# Antibody replacements at a glutaredoxin interface

The target is a bacterial glutaredoxin: MAANIEIYTWSTCPFCIRAKALLDKKQAEYQEYTIDGDDVEREKMAKRANGRRSLPQIFIKDQHIGGCDDLYELEDQGKLDQLLEV

The starting antibody Fv, numbered sequentially along each chain, is: VH: QVQLVESGGGVVRPGRSLRLSCAASGFDDGSYKMNWVRQAPGKGLEWVAYISHDIGLIYYRDSVKGRFTISRDDSKNTLYLQMNSLRTEDTAVYYCARGTVIELPFGDERSVMGVWGLGTTVTVSS VL: DIVMTQSPLSLSVTPGEPASISCRSSQSLVNSLGFNKLDWYLQKPGHSPQLLIYLASNRYSGVPDRFSGSGSGTEYTLKISRVEAEDVGVYYCMQRRSASPTFGQGTKLEIK

Folding the sequences together gives this model.
Amino acid sequence: MAANIEIYTWSTCPFCIRAKALLDKKQAEYQEYTIDGDDVEREKMAKRANGRRSLPQIFIKDQHIGGCDDLYELEDQGKLDQLLEV
Amino acid sequence: QVQLVESGGGVVRPGRSLRLSCAASGFDDGSYKMNWVRQAPGKGLEWVAYISHDIGLIYYRDSVKGRFTISRDDSKNTLYLQMNSLRTEDTAVYYCARGTVIELPFGDERSVMGVWGLGTTVTVSS
Amino acid sequence: DIVMTQSPLSLSVTPGEPASISCRSSQSLVNSLGFNKLDWYLQKPGHSPQLLIYLASNRYSGVPDRFSGSGSGTEYTLKISRVEAEDVGVYYCMQRRSASPTFGQGTKLEIK
Repeated sequence: MAANIEIYTWSTCPFCIRAKALLDKKQAEYQEYTIDGDDVEREKMAKRANGRRSLPQIFIKDQHIGGCDDLYELEDQGKLDQLLEV
Repeated sequence: QVQLVESGGGVVRPGRSLRLSCAASGFDDGSYKMNWVRQAPGKGLEWVAYISHDIGLIYYRDSVKGRFTISRDDSKNTLYLQMNSLRTEDTAVYYCARGTVIELPFGDERSVMGVWGLGTTVTVSS
Repeated sequence: DIVMTQSPLSLSVTPGEPASISCRSSQSLVNSLGFNKLDWYLQKPGHSPQLLIYLASNRYSGVPDRFSGSGSGTEYTLKISRVEAEDVGVYYCMQRRSASPTFGQGTKLEIK
């Protein structure tokens, strides 16, 4: 069973695209919430993201990972694969 | 806006222990990445340890692995460094440093080590 | 560990004149997202370090525009276009490309 992955995005956000590209490269399945112009969903995201309102915001096993920079840092450190497994 | 204050330094003999604390005020819940960085007298900066709150990721420099333990108490907004089996080469000013998130246009963000404490002095001498 | 080498280790500058500090890494600091994972810090006498430049070329908040950073891969430069008395201190480059960040030896800047 793959880990539960959720990502909040804007459709034209370059780093949202880059974050998804990394997850796709890992063949990870994720729930995407595309929230362009949706202030209610953005506030819901911020509540889970410790107040961060930037995009993307990524959650693995309900734990807040951060944005694209944080996801790629885990990859650079060789830690992402084990987080993506159950 | 965020202020970091270290404490718990002192003078001890080799083989003894000390526990450093780093208290945060004005804390922003959005920052989880905390570091300890040290500076021996007359020397440069040396990274010691790192902790990420949400995913429990912890790293140490090789020379302190097995002797030092980084931890945090979220209820007190406090970062700790337990230093066991202290050696003379551990003598330094110890700084805590906090990750800061820089928000950029179009939803971008960057993470940097932007907030540093004042430092606490550890002297290990025989 | 990635070794960071700064030059010069000491620099004496007349106020109003430029200064340049270089930093070389033992391996590339470019990450998989394409960023140069190199930051610059200033430690003023008697103070803790303060961030100046992040990701090789971006000024941190509140840093005067006379400070600029450049470089990529294994070679990086910090420039001060017109040195002021308040710029005195020790400048450090730091890599965070790996899980174990490392600093250069430091460059002490003094006023003539």

All structures here are predicted, and every effect on binding is computed from them rather than measured.

## The heavy-chain loops

Heavy-chain Tyr59 hydrogen-bonds to target Gln77 and rests against Gln77 and Lys79. Does changing Tyr59 to Asn worsen predicted binding? No, the candidate is about equivalent, so the start remains the baseline, the best design so far. Asn59 makes no lasting contact, but heavy-chain Tyr50 now bonds to target Gln77, which may compensate.

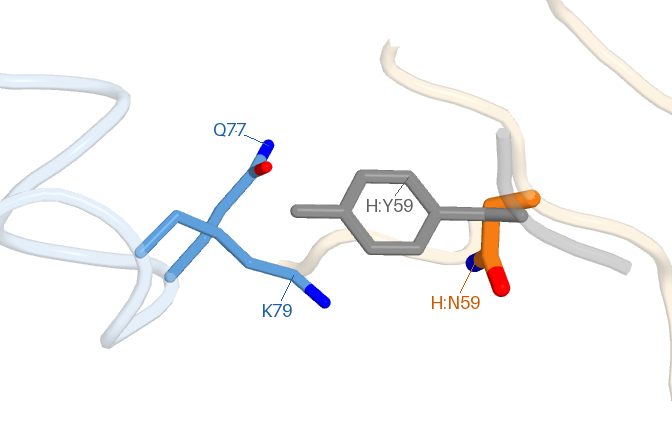
Heavy-chain Tyr59 (gray) to Asn (orange), with target Gln77 and Lys79 (blue). These views use one predicted model apiece and draw its polar contacts as dashes; some don't hold up in repeat predictions, and the text doesn't count them.

Heavy-chain Glu103 only grazes target Arg53. Is Glu103 to Leu deleterious? No, it is predicted to be neutral, and the baseline stands. Leucine merely brushes target Ser54, so neither side chain seems to contribute much.

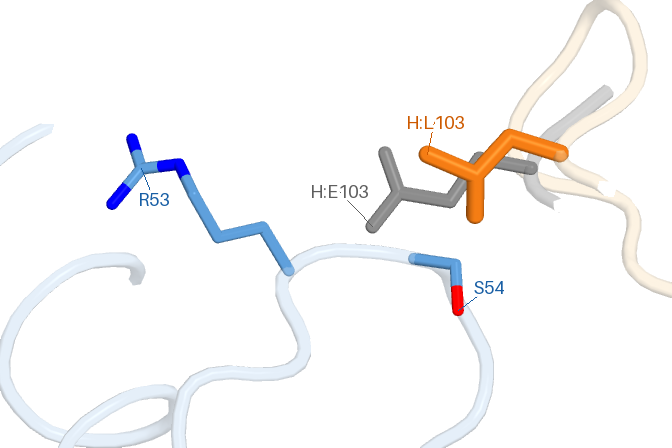
Heavy-chain Glu103 to Leu, with target Arg53 and Ser54.

## The light-chain loops and their heavy-chain neighbours

Light-chain Leu33 nestles against target Arg18, Cys68 and Tyr72, and its backbone hydrogen-bonds to Arg18. Is Leu33 to Val a gain, a loss or neutral? A large predicted loss, so leucine stays. The candidate cannot be placed reliably on the target. Valine, shorter and branched nearer the backbone, probably cannot fill this patch.

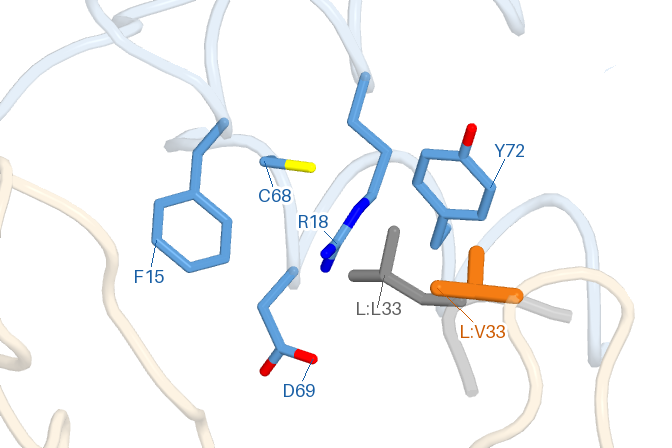
Light-chain Leu33 to Val, with target Phe15, Arg18, Cys68, Asp69 and Tyr72.

Now take heavy-chain Glu109 to Arg with light-chain Asn31 to Asp, Lys37 to Glu and Arg97 to Leu. Glu109 forms a salt bridge with target Arg52 and a hydrogen bond with Ser54. Light-chain Asn31 and Arg97 touch target Asp76, while Lys37 skims target Asp69 and Glu73. Is this candidate worse than the baseline? Yes, far worse in prediction, and it is dropped. No dependable pose emerges. Arginine facing arginine and acids facing acids suggest repulsion, though no single replacement can be blamed.

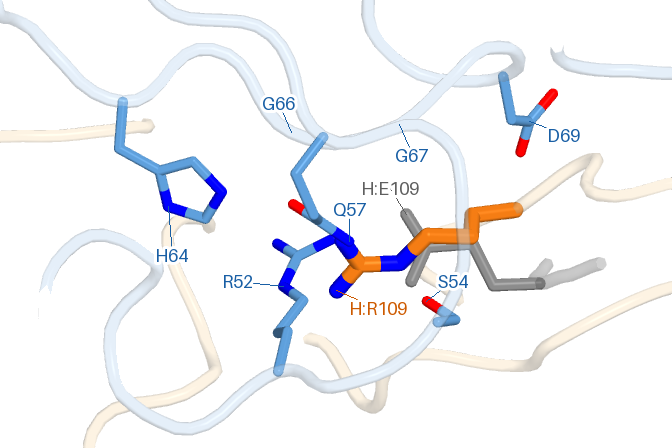
Heavy-chain Glu109 to Arg, overlaid on the baseline pose, with target Arg52, Ser54, Gln57, His64, Gly66, Gly67 and Asp69.

Heavy-chain Phe106 lightly touches target Trp10 and Cys13. Does Phe106 to Trp harm modelled binding? No, it is neutral, leaving the baseline unchanged. The larger ring only grazes target Trp10, apparently adding little useful surface.

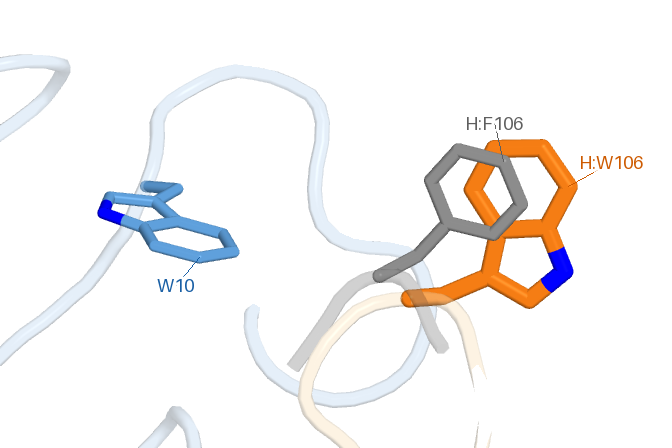
Heavy-chain Phe106 to Trp, with target Trp10.

Light-chain Pro101 has no lasting contact with the target. How should we class Pro101 to Arg: gain, loss or neutral? A predicted gain, and it becomes the baseline. Arginine just reaches target Glu73, while heavy-chain Lys33 loses its salt bridge there and heavy-chain Leu57 settles against target Leu74. Positive charge plausibly suits this acidic helix, although the mixed contact changes do not fully explain the result.

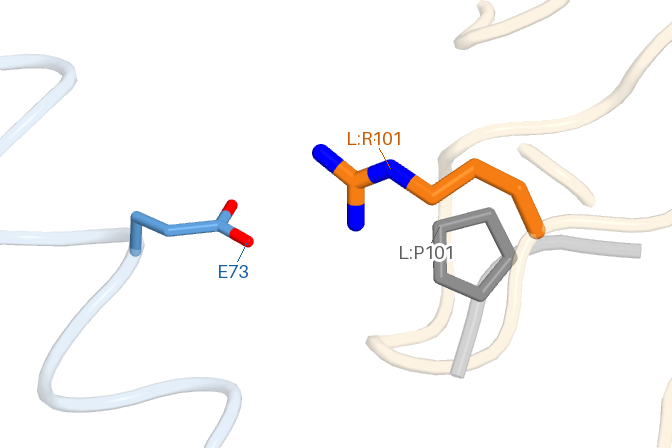
Light-chain Pro101 to Arg, with target Glu73.

Consider heavy-chain His53 to Tyr, Asp54 to Gln, Leu57 to Thr and Phe106 to Trp together. In the baseline, the first two brush target Asn50, with Asp54 also near target Gln63 and His64. Leu57 lies against target Leu74 and Lys79, and Phe106 against target Phe15. Is predicted binding worse? Yes, and the baseline is retained. Tyr53 hydrogen-bonds to target Arg52 and Asp70 and Trp106 still meets Phe15, but Gln54 and Thr57 scarcely reach the target. Lost leucine packing may matter, though the effects cannot be separated.

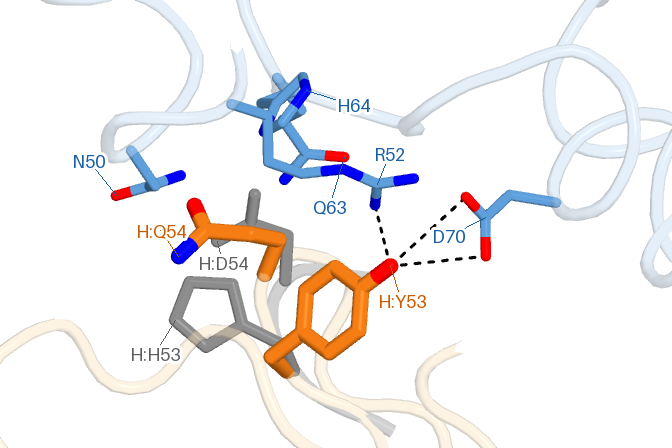
Heavy-chain Asp54 to Gln and His53 to Tyr, with target Asn50, Arg52, Gln63, His64 and Asp70.

Heavy-chain Phe106 therefore still leans on target Phe15. Is Phe106 to Asp deleterious? No, it is computed to be neutral and is not adopted. Aspartate touches target Pro14 and Phe15, suggesting that this position needs no ring.

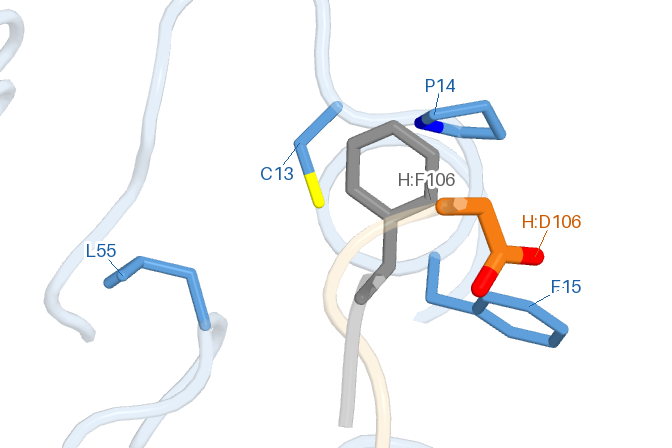
Heavy-chain Phe106 to Asp, with target Cys13, Pro14, Phe15 and Leu55.

Light-chain Phe35 also rests on target Phe15. Does Phe35 to Ala bring a gain, a loss or neither? Neither, in prediction, so the baseline holds. Alanine loses the contact, while heavy-chain Tyr59 gains a hydrogen bond to target Glu73. The ring's contribution may be small or offset.

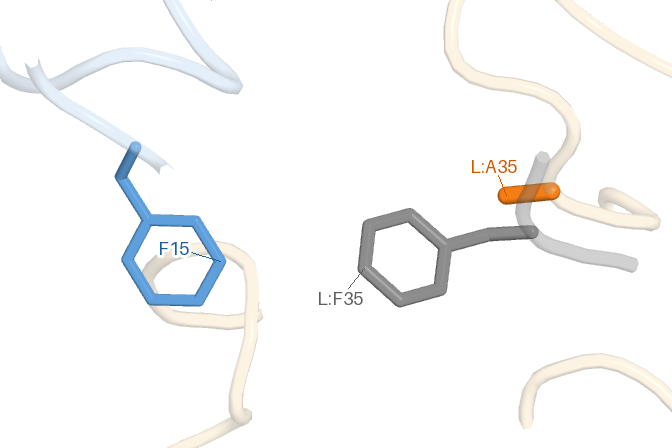
Light-chain Phe35 to Ala, with target Phe15.

## CDR-H3 and its surroundings

Heavy-chain Arg110 presses against target Arg52, bringing positive charges together. Is Arg110 to Tyr worse than the baseline? No, it is predicted to be far better, and it is carried forward. Tyrosine lies against target Asp69, and heavy-chain Val101 and Glu103 now meet target Arg52 and Ser54, respectively. Relieving the repulsion probably lets the loop settle.

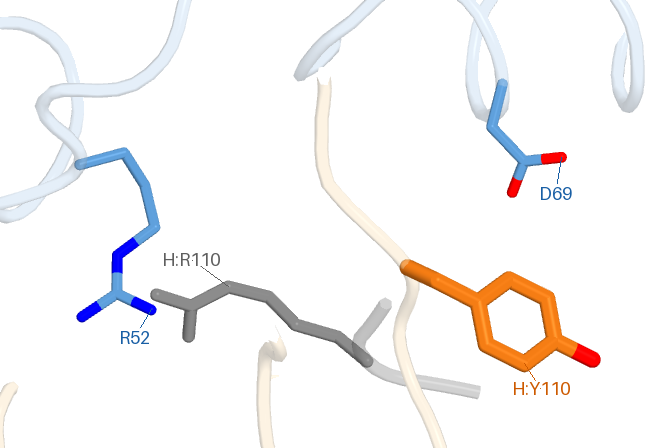
Heavy-chain Arg110 to Tyr, with target Arg52 and Asp69.

Heavy-chain Glu109 now touches target Arg52, hydrogen-bonds to Ser54 and Gln57, and sits near Asp70. Does Glu109 to Asp hurt expected binding? No, it is neutral, and the baseline keeps glutamate. The shorter acid preserves those contacts and adds a salt bridge to target Arg52, without evident net benefit.

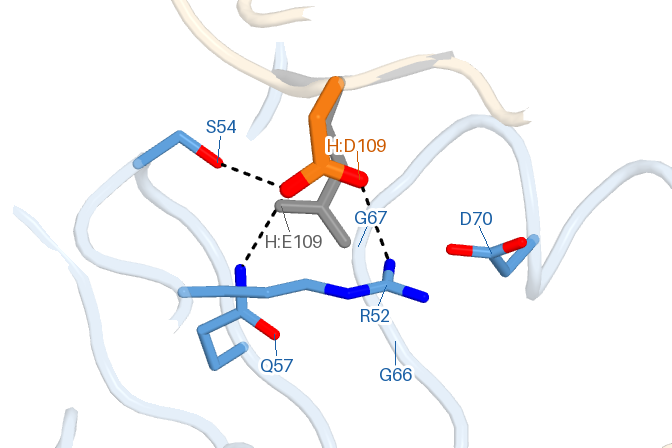
Heavy-chain Glu109 to Asp, with target Arg52, Ser54, Gln57, Gly66, Gly67 and Asp70.

Heavy-chain Asp108 fits against target Phe15 and Cys68, pairs backbones with Leu55, and hydrogen-bonds to the backbone of Cys68 and Asp69. Would you call Asp108 to Tyr a gain, a loss or neutral? It is a predicted loss and is set aside. Tyrosine touches target Phe15 and bonds to Asp69, but the backbone bonds disappear. The ring is probably too bulky for this niche at the start of a helix.

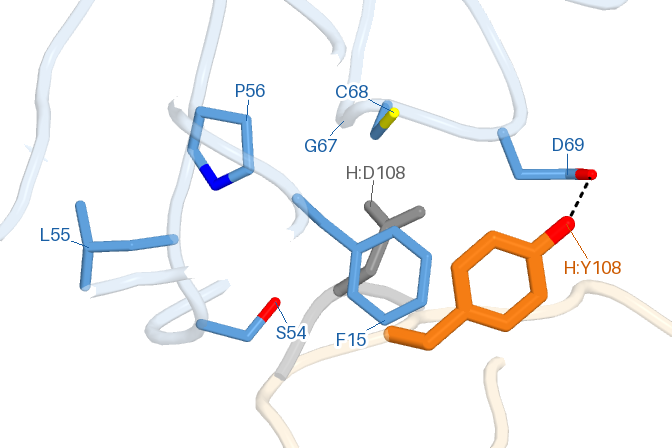
Heavy-chain Asp108 to Tyr, with target Phe15, Ser54, Leu55, Pro56, Gly67, Cys68 and Asp69.

Heavy-chain Val101 lies against target Arg52. Does Val101 to Ile weaken modelled binding? No, it is about equivalent, and valine stays. Isoleucine meets the same residue, so its extra carbon seems to offer little.

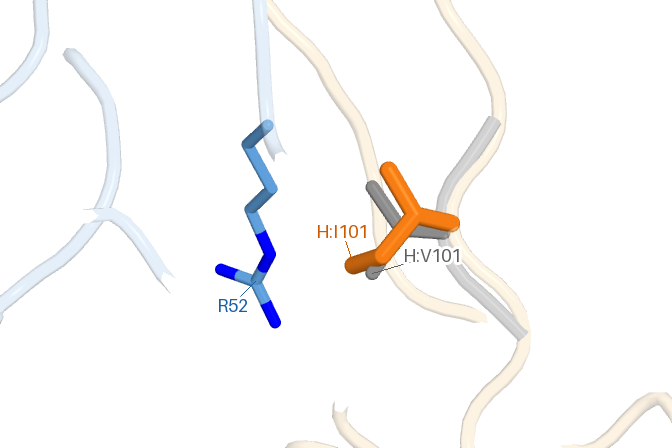
Heavy-chain Val101 to Ile, with target Arg52.

Suppose we combine heavy-chain Ser31 to Gly, Glu109 to Asp and Tyr110 to Val with light-chain Phe35 to Tyr. Ser31 has no stable contact, Glu109 engages target Arg52, Ser54 and Gln57, and both rings touch target Asp69, with Phe35 also on target Phe15. Is the combination deleterious? No, it is predicted to be advantageous and becomes the baseline. Gly31 brushes target Asn50 and Arg52, Asp109 forms a salt bridge to target Arg52, and Val110 and Tyr35 keep their predecessors' contacts. Heavy-chain His53 also engages target His64 and the Ile65 backbone. Asp109 alone is neutral, and no single replacement can take the credit.

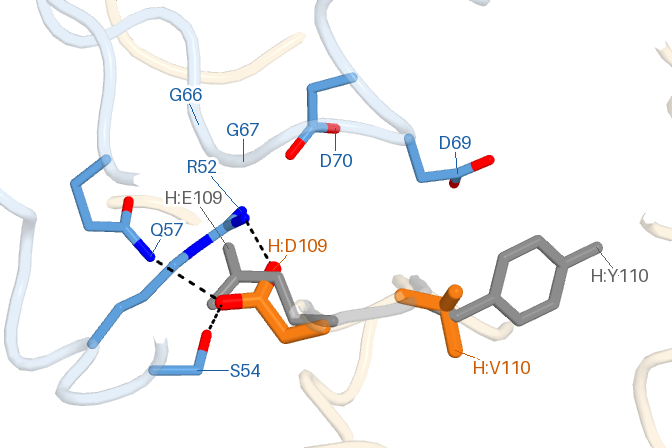
Heavy-chain Glu109 to Asp and Tyr110 to Val, with target Arg52, Ser54, Gln57, Gly66, Gly67, Asp69 and Asp70.

Heavy-chain Asp108 retains its earlier contacts and now has a backbone hydrogen bond to target Ser54. Is Asp108 to Asn a gain, a loss or neutral? A computed loss, so aspartate stays. Asparagine keeps most contacts, but the Ser54 bond goes, as does heavy-chain His53's hold on target His64 and Ile65. Charge probably matters, since the backbone amides at a helix's start favor an anion.

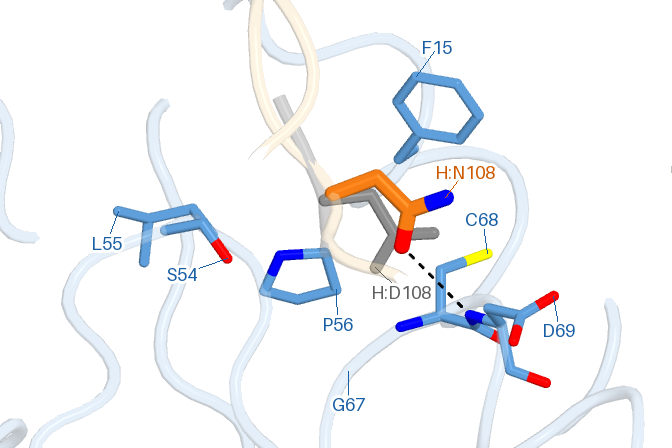
Heavy-chain Asp108 to Asn, with target Phe15, Ser54, Leu55, Pro56, Gly67, Cys68 and Asp69.

Heavy-chain Asp109 pairs with target Arg52 and hydrogen-bonds to Ser54 and Gln57. Is Asp109 to Leu worse than the baseline? Yes, predicted binding is far worse, and the candidate is discarded. Leucine ends up against target Phe15 and Arg18 instead, suggesting that the pose shifts without this polar anchor.

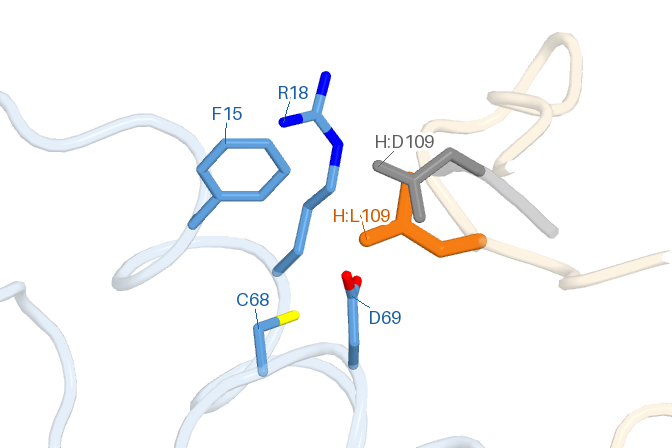
Heavy-chain Asp109 to Leu, with the baseline overlaid on the candidate's pose, beside target Phe15, Arg18, Cys68 and Asp69.

## The whole interface

The best design overall carries heavy-chain Gly31, Asp109 and Val110 with light-chain Tyr35 and Arg101. Its interface is confidently modelled, and its predicted binding is far better than the start's.

Its sequence is: VH: QVQLVESGGGVVRPGRSLRLSCAASGFDDGGYKMNWVRQAPGKGLEWVAYISHDIGLIYYRDSVKGRFTISRDDSKNTLYLQMNSLRTEDTAVYYCARGTVIELPFGDDVSVMGVWGLGTTVTVSS VL: DIVMTQSPLSLSVTPGEPASISCRSSQSLVNSLGYNKLDWYLQKPGHSPQLLIYLASNRYSGVPDRFSGSGSGTEYTLKISRVEAEDVGVYYCMQRRSASRTFGQGTKLEIK

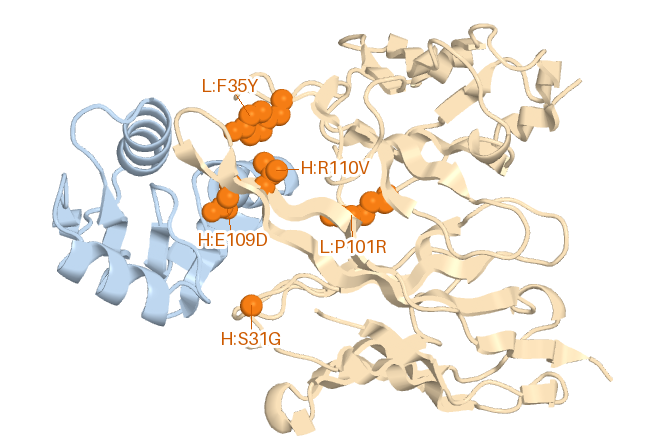
The final complex, with the target pale blue, the binder pale orange and side chains that differ from the start as orange spheres.

What does this target want from a binder? The predictions favor acidic anchors in CDR-H3: aspartate at heavy-chain 108 for the backbone of target Cys68 and Asp69, and either acid at heavy-chain 109 for target Arg52, Ser54 and Gln57. They favor an uncharged residue at heavy-chain 110, leucine at light-chain 33 against target Arg18, Cys68 and Tyr72, and arginine at light-chain 101, which in the best design joins light-chain Lys37 and Arg97 in salt bridges along the target's acidic helix.

Heavy-chain 59, 101, 103 and 106 and light-chain 35 tolerate the single replacements tried. The predictions argue against removing either anchor's charge, shortening light-chain Leu33 or putting arginine at heavy-chain 110 beside target Arg52. Less certainly, they also disfavor facing the acidic helix with more light-chain acids.